# An antibody Fv against a DivIVA domain-containing protein

The target is a DivIVA domain-containing protein from Nocardioides faecalis, and the sequence used here may be just one domain of it.

Target sequence: MPMSHAVSEMIQSARFTPVRFRHGYDMGEVDDLLDRVSREAAQGGAVRPLIEGRRFTQVRFREGYEMAEVDDLLARVVELADS

The site spans several helices and their neighboring loops, with a mix of charged, polar and hydrophobic side chains. The binder is an antibody Fv, the paired variable domains of a heavy and a light chain.

Starting design: VH: QVQLVQSGAEVKKPGSSVKVSCKASGGTISYYNISWVRQAPGQGLEWMGWILPLFSKKNYAQKFQGRVIITADESSNTAYMELNSLKSEDTAVYYCAKIGNIYPVSPSGRAIGGLVIWGQGTMVTVSS VL: DIVLTQTPLSLPVSLGDQASISCRSSQSVLTSNGKTYFHWYLQKPGQSPKLLIYKVSNRLSGVPDRFSGSGSGTDFTLKISRVEAEDLGVYFCSQEGYGFRSTFGAGTKLELK

This is the structural model for those sequences.
């Protein structure tokens, strides 16, 4: 499987646990970044610059994504893309 | 291209178990979200659960909680669905399907969602 | 779990007719991120289901533009502007919204009069 496909597949397959009444990442911001990363990877571009330094708004009183799961996906995406 | 090829038809007695395989080709199953959906003869589609092997996550439909076990084996590139304590109403075609991409990826980069690639189905007949 | 109710369950048509299939959910399928993970599938006789429309209104590559999806919240519609013979079969709506627990409608059989 091409590396660009593997990155795109990880992103498209991901299903983050929704959380409420504890801190989670803003869903819209996470989804927007993942869409950009998926597009960049499919075009053969570098994905690390899109991810590094990214900060997501944290939310508590509306649903957000479980932060640990998002962080793990992004780390795996960068690791796979750099290999 | 990604393909999902399932194991052959099975005939089972009530009270027994069945384990249906779903082998991926053209891709690496660890990166997939694999769902299992069944269809009784002449009936609609019924979601059973999914597995996301890379992240060690599973989700089962409440109806099947306690009876279904969904697994994946990276070394054989194969997902499995095991259904225990079979009853005649479990007679159905069992499908595996993957969420995610058709390659090439959409120009917009948008997640497709939905079950984009389906296995051919495995008929499981439960009769005495 | 979210229940999807399709109407009609059987839709007899003549080739060339417009067709409209409705799907209503028991609760909103709009997620907190503003996305709606609501999809339409077609199952032709003897075949596995095939995805047609994803996320309400997006046609999968290769799906003819005579298919269109619309809706929001709890009410969704699939329309076929001019039914062709290859369109016959059973249409299922589906959601995977909150909690990513999928459900399907009962199906609508599009068949010749």

Every structure and binding effect described here is a computational prediction, not a measurement. In each round, a script mutates the best design so far, called the parent. Numbering is sequential along each chain and follows no antibody scheme. Binder residues are marked heavy or light, and unmarked residues belong to the target.

## CDR-H1 and CDR-H2 against the helices

In round 1, the likely effect of heavy F55Y is that binding gets weaker. Heavy Phe55, in CDR-H2, rests against Leu73 and the flanking Asp72 and Arg76. The variant cannot be placed reliably, so its contacts are unknown. Tyrosine adds only a hydroxyl, which may be crowded here or may lose its water without finding a partner. The parent stays.

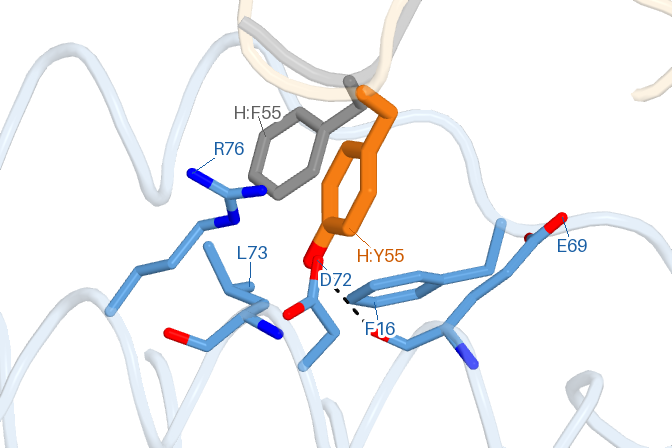
Heavy F55Y near Asp72, Leu73 and Arg76, with the old side chain in gray, the new one in orange and target residues in blue. Throughout, dashed lines are the polar contacts of just the one model drawn; only those that persist from model to model count as bonds in the text.

Round 2 sets heavy N33K against the parent, and predicted binding is much weaker. Heavy Asn33, in CDR-H1, hydrogen bonds with Ser13 through both its backbone and its side chain. No dependable structure emerges for the variant, but lysine is probably too long to reproduce that close fit, and it brings positive charge near Arg15. The asparagine is kept.

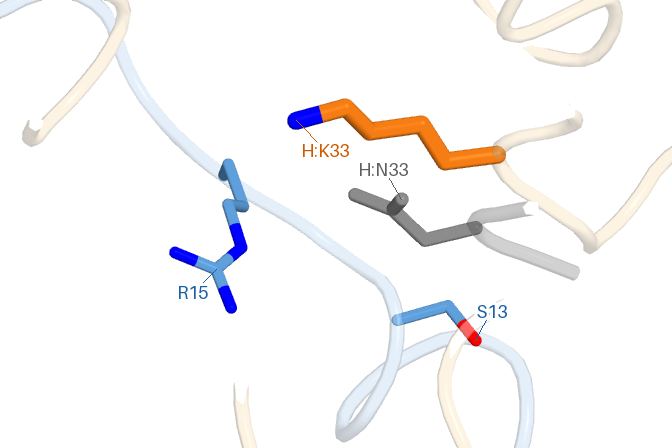
Heavy N33K beside Ser13 and Arg15.

Relative to the parent, heavy F55P/G100Y in round 3 seems to disfavor complex formation. Proline removes the ring that covers Leu73 and constrains the backbone. Tyrosine adds bulk in CDR-H3, where heavy Gly100 only grazes Glu9 and Gln12. Either could be responsible, and the binding geometry is too uncertain to separate them. Both are dropped.

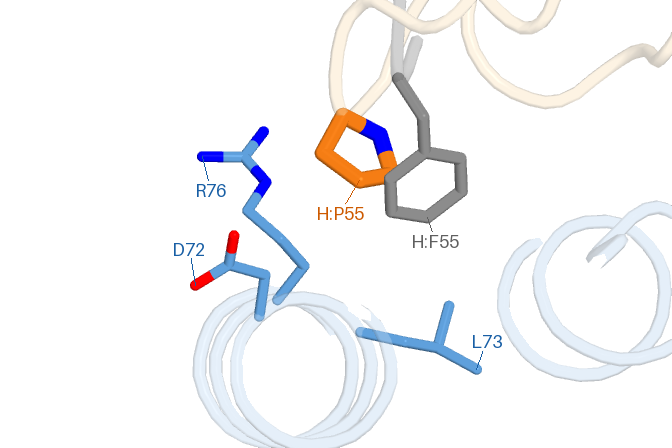
Heavy F55P with Asp72, Leu73 and Arg76.

Once heavy N33M is made in round 4, the binder is expected to grip the target more loosely than the parent does. The model leaves its placement unresolved. Methionine is uncharged, which may be why it costs less than lysine, but it also lacks the short amide that reaches the backbone of Ser13. Both results point to a need for that amide, which remains.

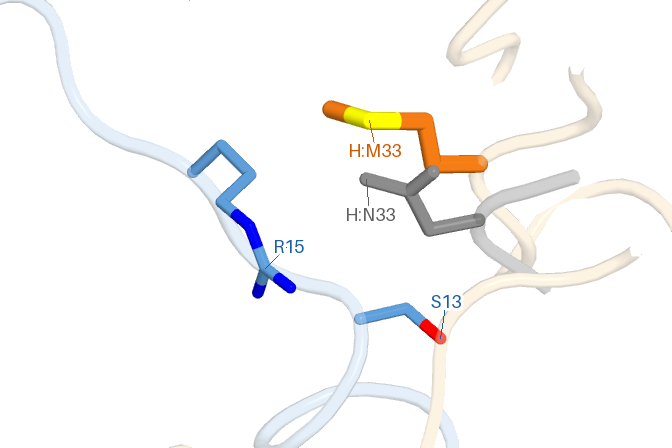
Heavy N33M next to Ser13 and Arg15.

Under heavy Y32I in round 5, predicted affinity moves downward. Heavy Tyr32 lies against Met1 and Glu9, near the target's N terminus. Isoleucine is shorter and branched, so it plausibly covers less of that surface than a flat ring, although there is no trustworthy pose to confirm this. The parent is unchanged.

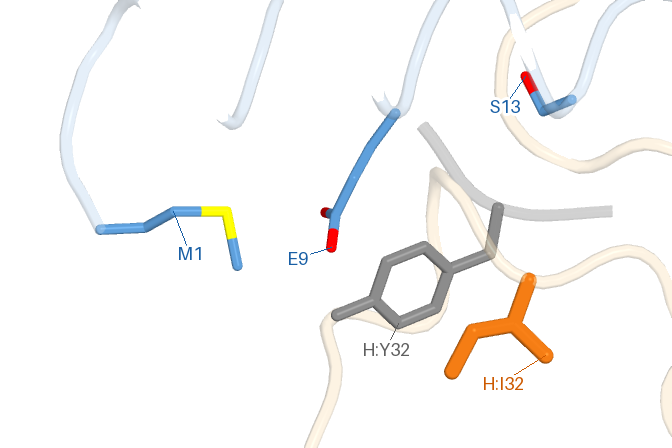
Heavy Y32I with Met1, Glu9 and Ser13.

## The charged patches around the site

Light K35N, placed in the parent in round 6, shifts predicted binding unfavorably. Light Lys35, in CDR-L1, makes only glancing contact with Asp31 and Asp35, and the variant's own contacts are uncertain. Opposite charges attract even without a direct salt bridge, so a neutral asparagine may give up a useful pull toward this acidic patch. The lysine stays.

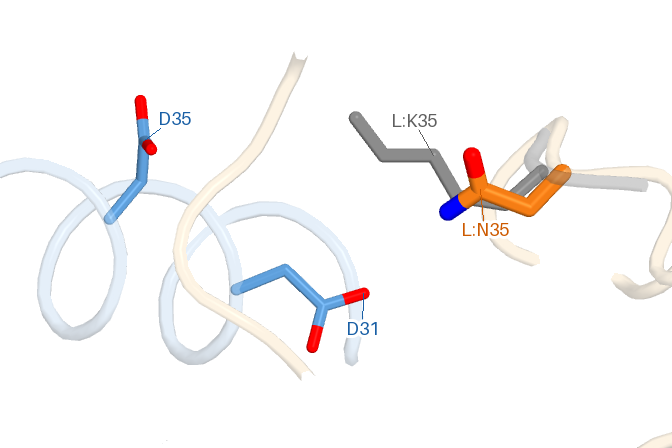
Light K35N near Asp31 and Asp35.

In round 7, the likely effect of heavy L54Y/G109S is that binding gets much weaker. Heavy Leu54 fits against Met10 and Arg76, while heavy Gly109 skims Gln12, Ser38 and Arg39. Both replacements are larger, and serine also narrows the shapes the CDR-H3 backbone can take. With paired mutations and no reliable structure, the loss cannot be assigned to either. Neither is kept.

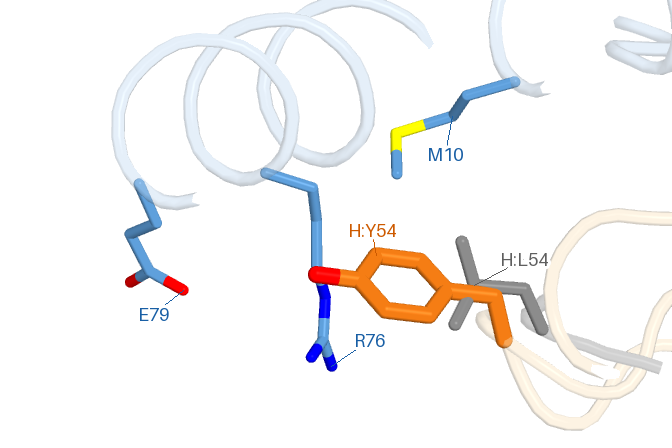
Heavy L54Y with Met10, Arg76 and Glu79.

Round 8 compares heavy Y103F with the parent, and modelled binding is far weaker. Heavy Tyr103, in CDR-H3, leans on His5 and Glu9 and hydrogen bonds to the His5 backbone and the Glu9 side chain. The variant has no well-defined pose. Because phenylalanine keeps the ring and loses only the hydroxyl, that polar group is probably an important anchor. The tyrosine is retained.

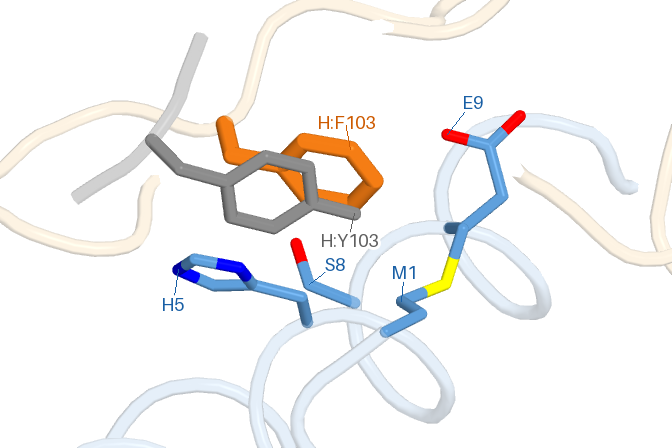
Heavy Y103F among Met1, His5, Ser8 and Glu9.

## The CDR3 loops and the rim of the site

Relative to the parent, heavy A111R/light Y98L in round 9 seems to favor complex formation. Heavy Ala111 hardly reaches Gln12 and Asp35, whereas arginine lies against Gln12 and hydrogen bonds to it through the binder's backbone, despite approaching the similarly charged Arg15. Light Tyr98 hydrogen bonds to Glu63, while leucine settles against Pro18 and Met27, a natural hydrophobic match. Light Ser32 gains contact with Met27 and Glu63, and heavy Lys57 loses its hydrogen bond to Thr17. Neither mutation can be credited alone, and both enter the new parent.

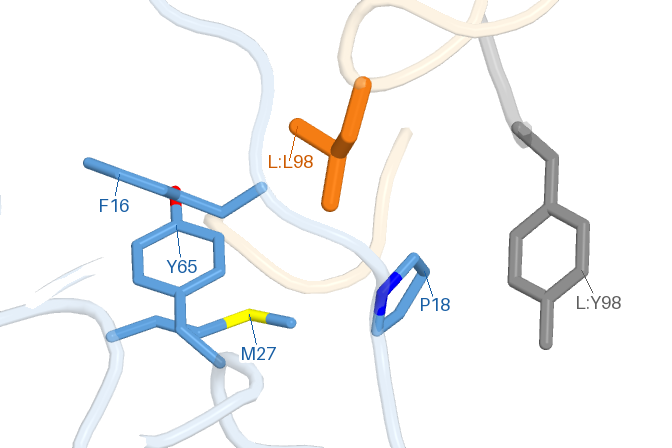
Light Y98L with Phe16, Pro18, Met27 and Tyr65, the old binder laid onto the new pose.

Once heavy I112V is made in round 10, the binder is predicted to hold the target more tightly than the parent does. Valine is one carbon smaller, and both residues make the same backbone hydrogen bond to Gln12, so the contacts do not explain the gain. The smaller side chain might let CDR-H3 settle more comfortably. This variant becomes the parent.

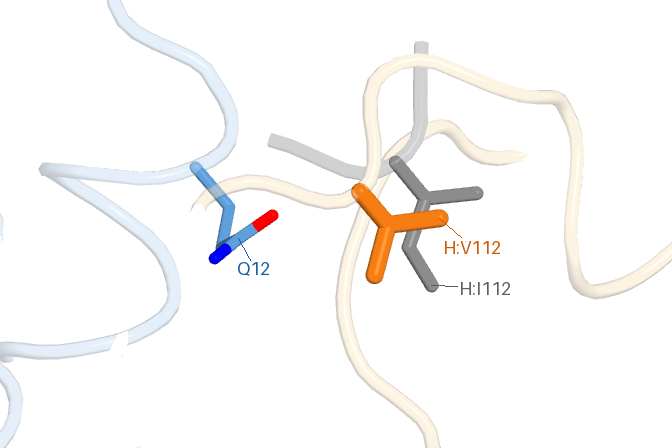
Heavy I112V beside Gln12.

Under heavy F55D in round 11, predicted affinity falls sharply, and the variant cannot be positioned with confidence. Aspartate removes the ring from Leu73 and puts negative charge near Asp72, which the nearby Arg76 apparently cannot offset. Together with the tyrosine and proline variants, this suggests that the patch prefers a sizeable, wholly nonpolar side chain. The phenylalanine stays.

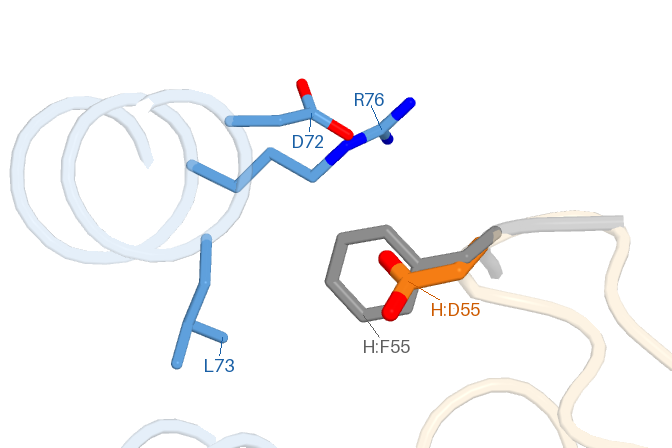
Heavy F55D with Asp72, Leu73 and Arg76, the variant laid onto the earlier design's pose.

## CDR-H3 along the N-terminal helix

Heavy N101D/R111P, placed in the parent in round 12, shifts computed binding very unfavorably. Heavy Asn101 hydrogen bonds to Ser8 and touches Gln12. In the current parent, heavy Arg111 bonds to the backbone of Ile11 and Ala14 and lies against Ile11 and Gln12. Aspartate could be repelled by Glu9, and proline cannot donate hydrogen bonds. The pose is uncertain and the two effects are inseparable, so both remain possible causes. The pair is discarded.

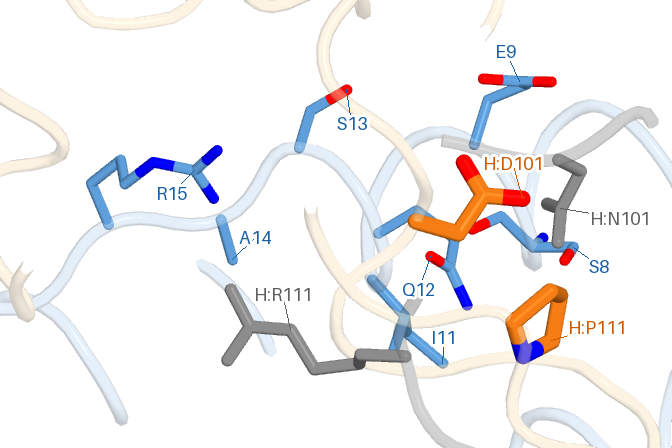
Heavy N101D/R111P with Ser8, Glu9, Ile11, Gln12 and Ala14, the variant laid onto the earlier design's pose.

In round 13, the likely effect of heavy N101W is that binding gets far weaker. A small amide that fits against Ser8 and Gln12 gives way to a large, rigid ring. No convincing arrangement of the complex is found, but crowding against this polar helix face is a reasonable explanation. The parent carries on.

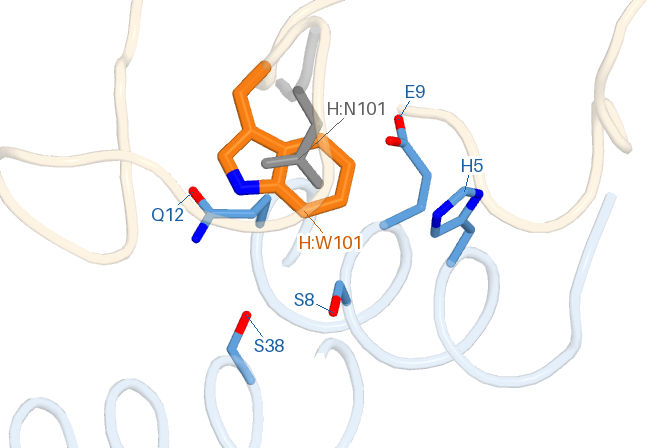
Heavy N101W among His5, Ser8, Glu9, Gln12 and Ser38.

Round 14 sets heavy G109I against the parent, and predicted binding is weaker. Where glycine only brushes the target, isoleucine presses against Asp35, and heavy Arg110 gains a salt bridge to the same residue. However, heavy Arg110 and heavy Val112 lose their backbone hydrogen bonds to Gln12, and heavy Arg111 leaves Ile11. The loop appears to shift, giving up more than it gains. The glycine is kept.

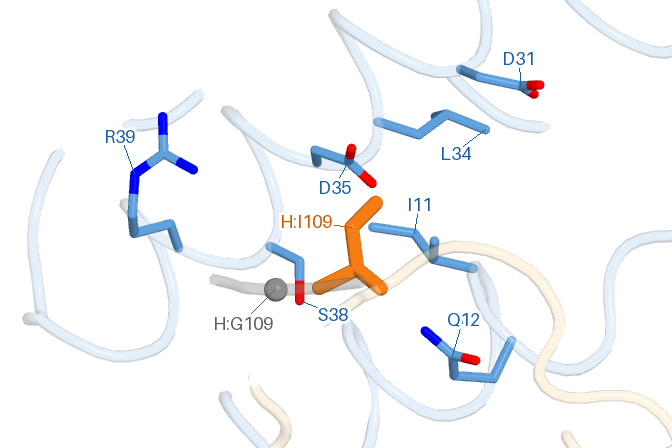
Heavy G109I with Ile11, Gln12, Asp35, Ser38 and Arg39.

Relative to the parent, heavy K98R in round 15 seems to disfavor complex formation strongly. Heavy Lys98, at the base of CDR-H3, forms a salt bridge with Glu9. Arginine keeps the charge, but its broad, flat end needs more room and a different bonding geometry. The variant's contacts are unresolved, so a poor fit is only an inference. The lysine remains.

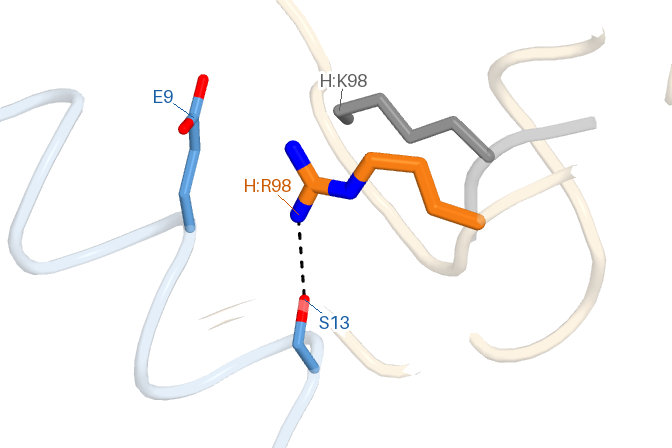
Heavy K98R near Glu9 and Ser13.

Once heavy N101Q/R110E is made in round 16, the binder is expected to grip about as tightly as the parent does. Heavy Gln101 stays against Gln12 and hydrogen bonds to it in place of Ser8. Heavy Glu110 preserves the arginine's backbone bond to Gln12, which may explain why reversing the charge is tolerated here. The two mutations could also offset each other. The parent is retained.

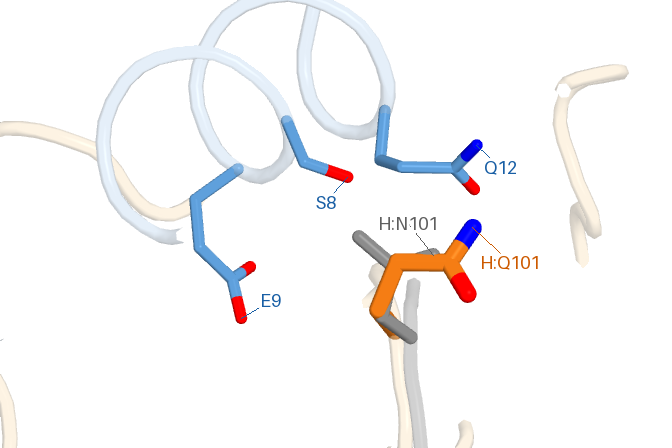
Heavy N101Q with Ser8, Glu9 and Gln12.

Under heavy N101R in round 17, modelled affinity moves downward. Arginine keeps a hydrogen bond to Ser8, adds one to Ser38 and lies against Ser8 and Gln12, but heavy Arg111 loses contact with Ile11. Extra contacts evidently need not help if the loop must adjust to make them. Across the variants at heavy position 101, a modest, neutral amide appears to fit best, and asparagine stays.

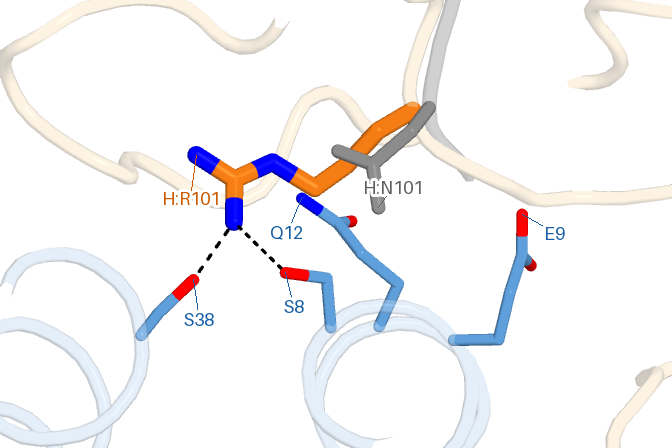
Heavy N101R with Ser8, Glu9, Gln12 and Ser38.

## CDR-L3 beside Arg15

Light F100G, placed in the parent in round 18, shifts predicted binding very favorably. Light Phe100 rests on Arg15, which glycine scarcely touches. The contacts gained are in the heavy chain: heavy Arg110 now lies against Ile11 and hydrogen bonds to the backbone of Ile11 and Ala14, while heavy Arg111 withdraws from Ile11 and Gln12. Removing the ring may give CDR-H3 room to adopt a better arrangement. The mutation is carried forward.

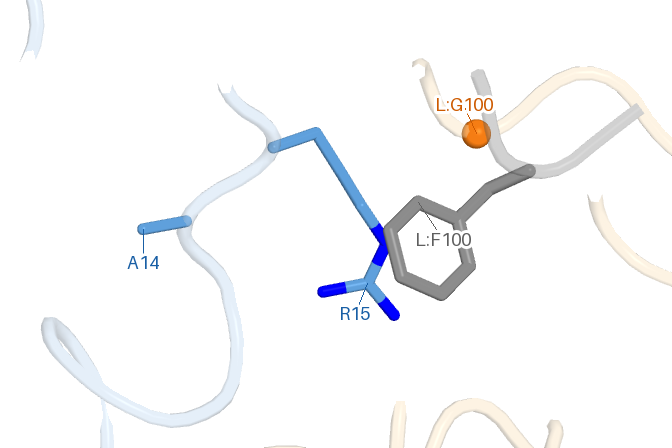
Light F100G beside Ala14 and Arg15.

## What the target wants from a binder

The best design carries heavy A111R/I112V and light Y98L/F100G. It is predicted to bind far better than the starting design, with a confidently modelled interface.

Final design: VH: QVQLVQSGAEVKKPGSSVKVSCKASGGTISYYNISWVRQAPGQGLEWMGWILPLFSKKNYAQKFQGRVIITADESSNTAYMELNSLKSEDTAVYYCAKIGNIYPVSPSGRRVGGLVIWGQGTMVTVSS VL: DIVLTQTPLSLPVSLGDQASISCRSSQSVLTSNGKTYFHWYLQKPGQSPKLLIYKVSNRLSGVPDRFSGSGSGTDFTLKISRVEAEDLGVYFCSQEGLGGRSTFGAGTKLELK

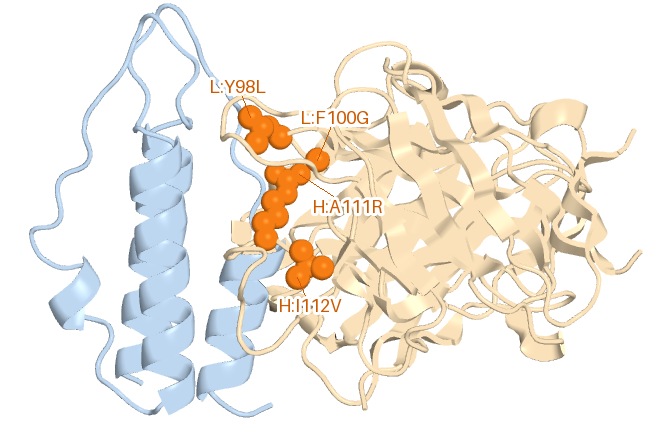
The whole final complex, with the target in pale blue, the binder in pale orange and side chains that differ from the start as orange spheres.

Along the N-terminal helix, the predictions favor closely fitted polar groups: heavy Asn33 at Ser13, heavy Lys98 at Glu9, heavy Tyr103 with its hydroxyl near His5, and a neutral amide at heavy position 101 beside Gln12. They favor aromatic cover from heavy Tyr32 over Met1 and nonpolar side chains in CDR-H2, with heavy Phe55 on Leu73 and heavy Leu54 on Met10. Light Leu98 suits Pro18 and Met27, though it is never tested alone.

Charge pairing supports these contacts. Heavy Lys57 meets Glu69 and light Glu96 meets Arg15, both untested, while a positive residue is favored at light position 35 near Asp31 and Asp35. In the final model, heavy Arg110 reaches Ile11, Phe16 and Leu34 and forms a salt bridge with Asp31, so its earlier tolerance of glutamate may no longer hold.

The predictions also favor leaving CDR-H3 room, with glycine at heavy position 109 and light position 100 and valine at heavy position 112. They argue against bulk at heavy positions 101 and 109, long side chains at heavy position 33 and polar groups at heavy position 55. Even conservative swaps at heavy Lys98 and heavy Tyr103 are predicted to be costly.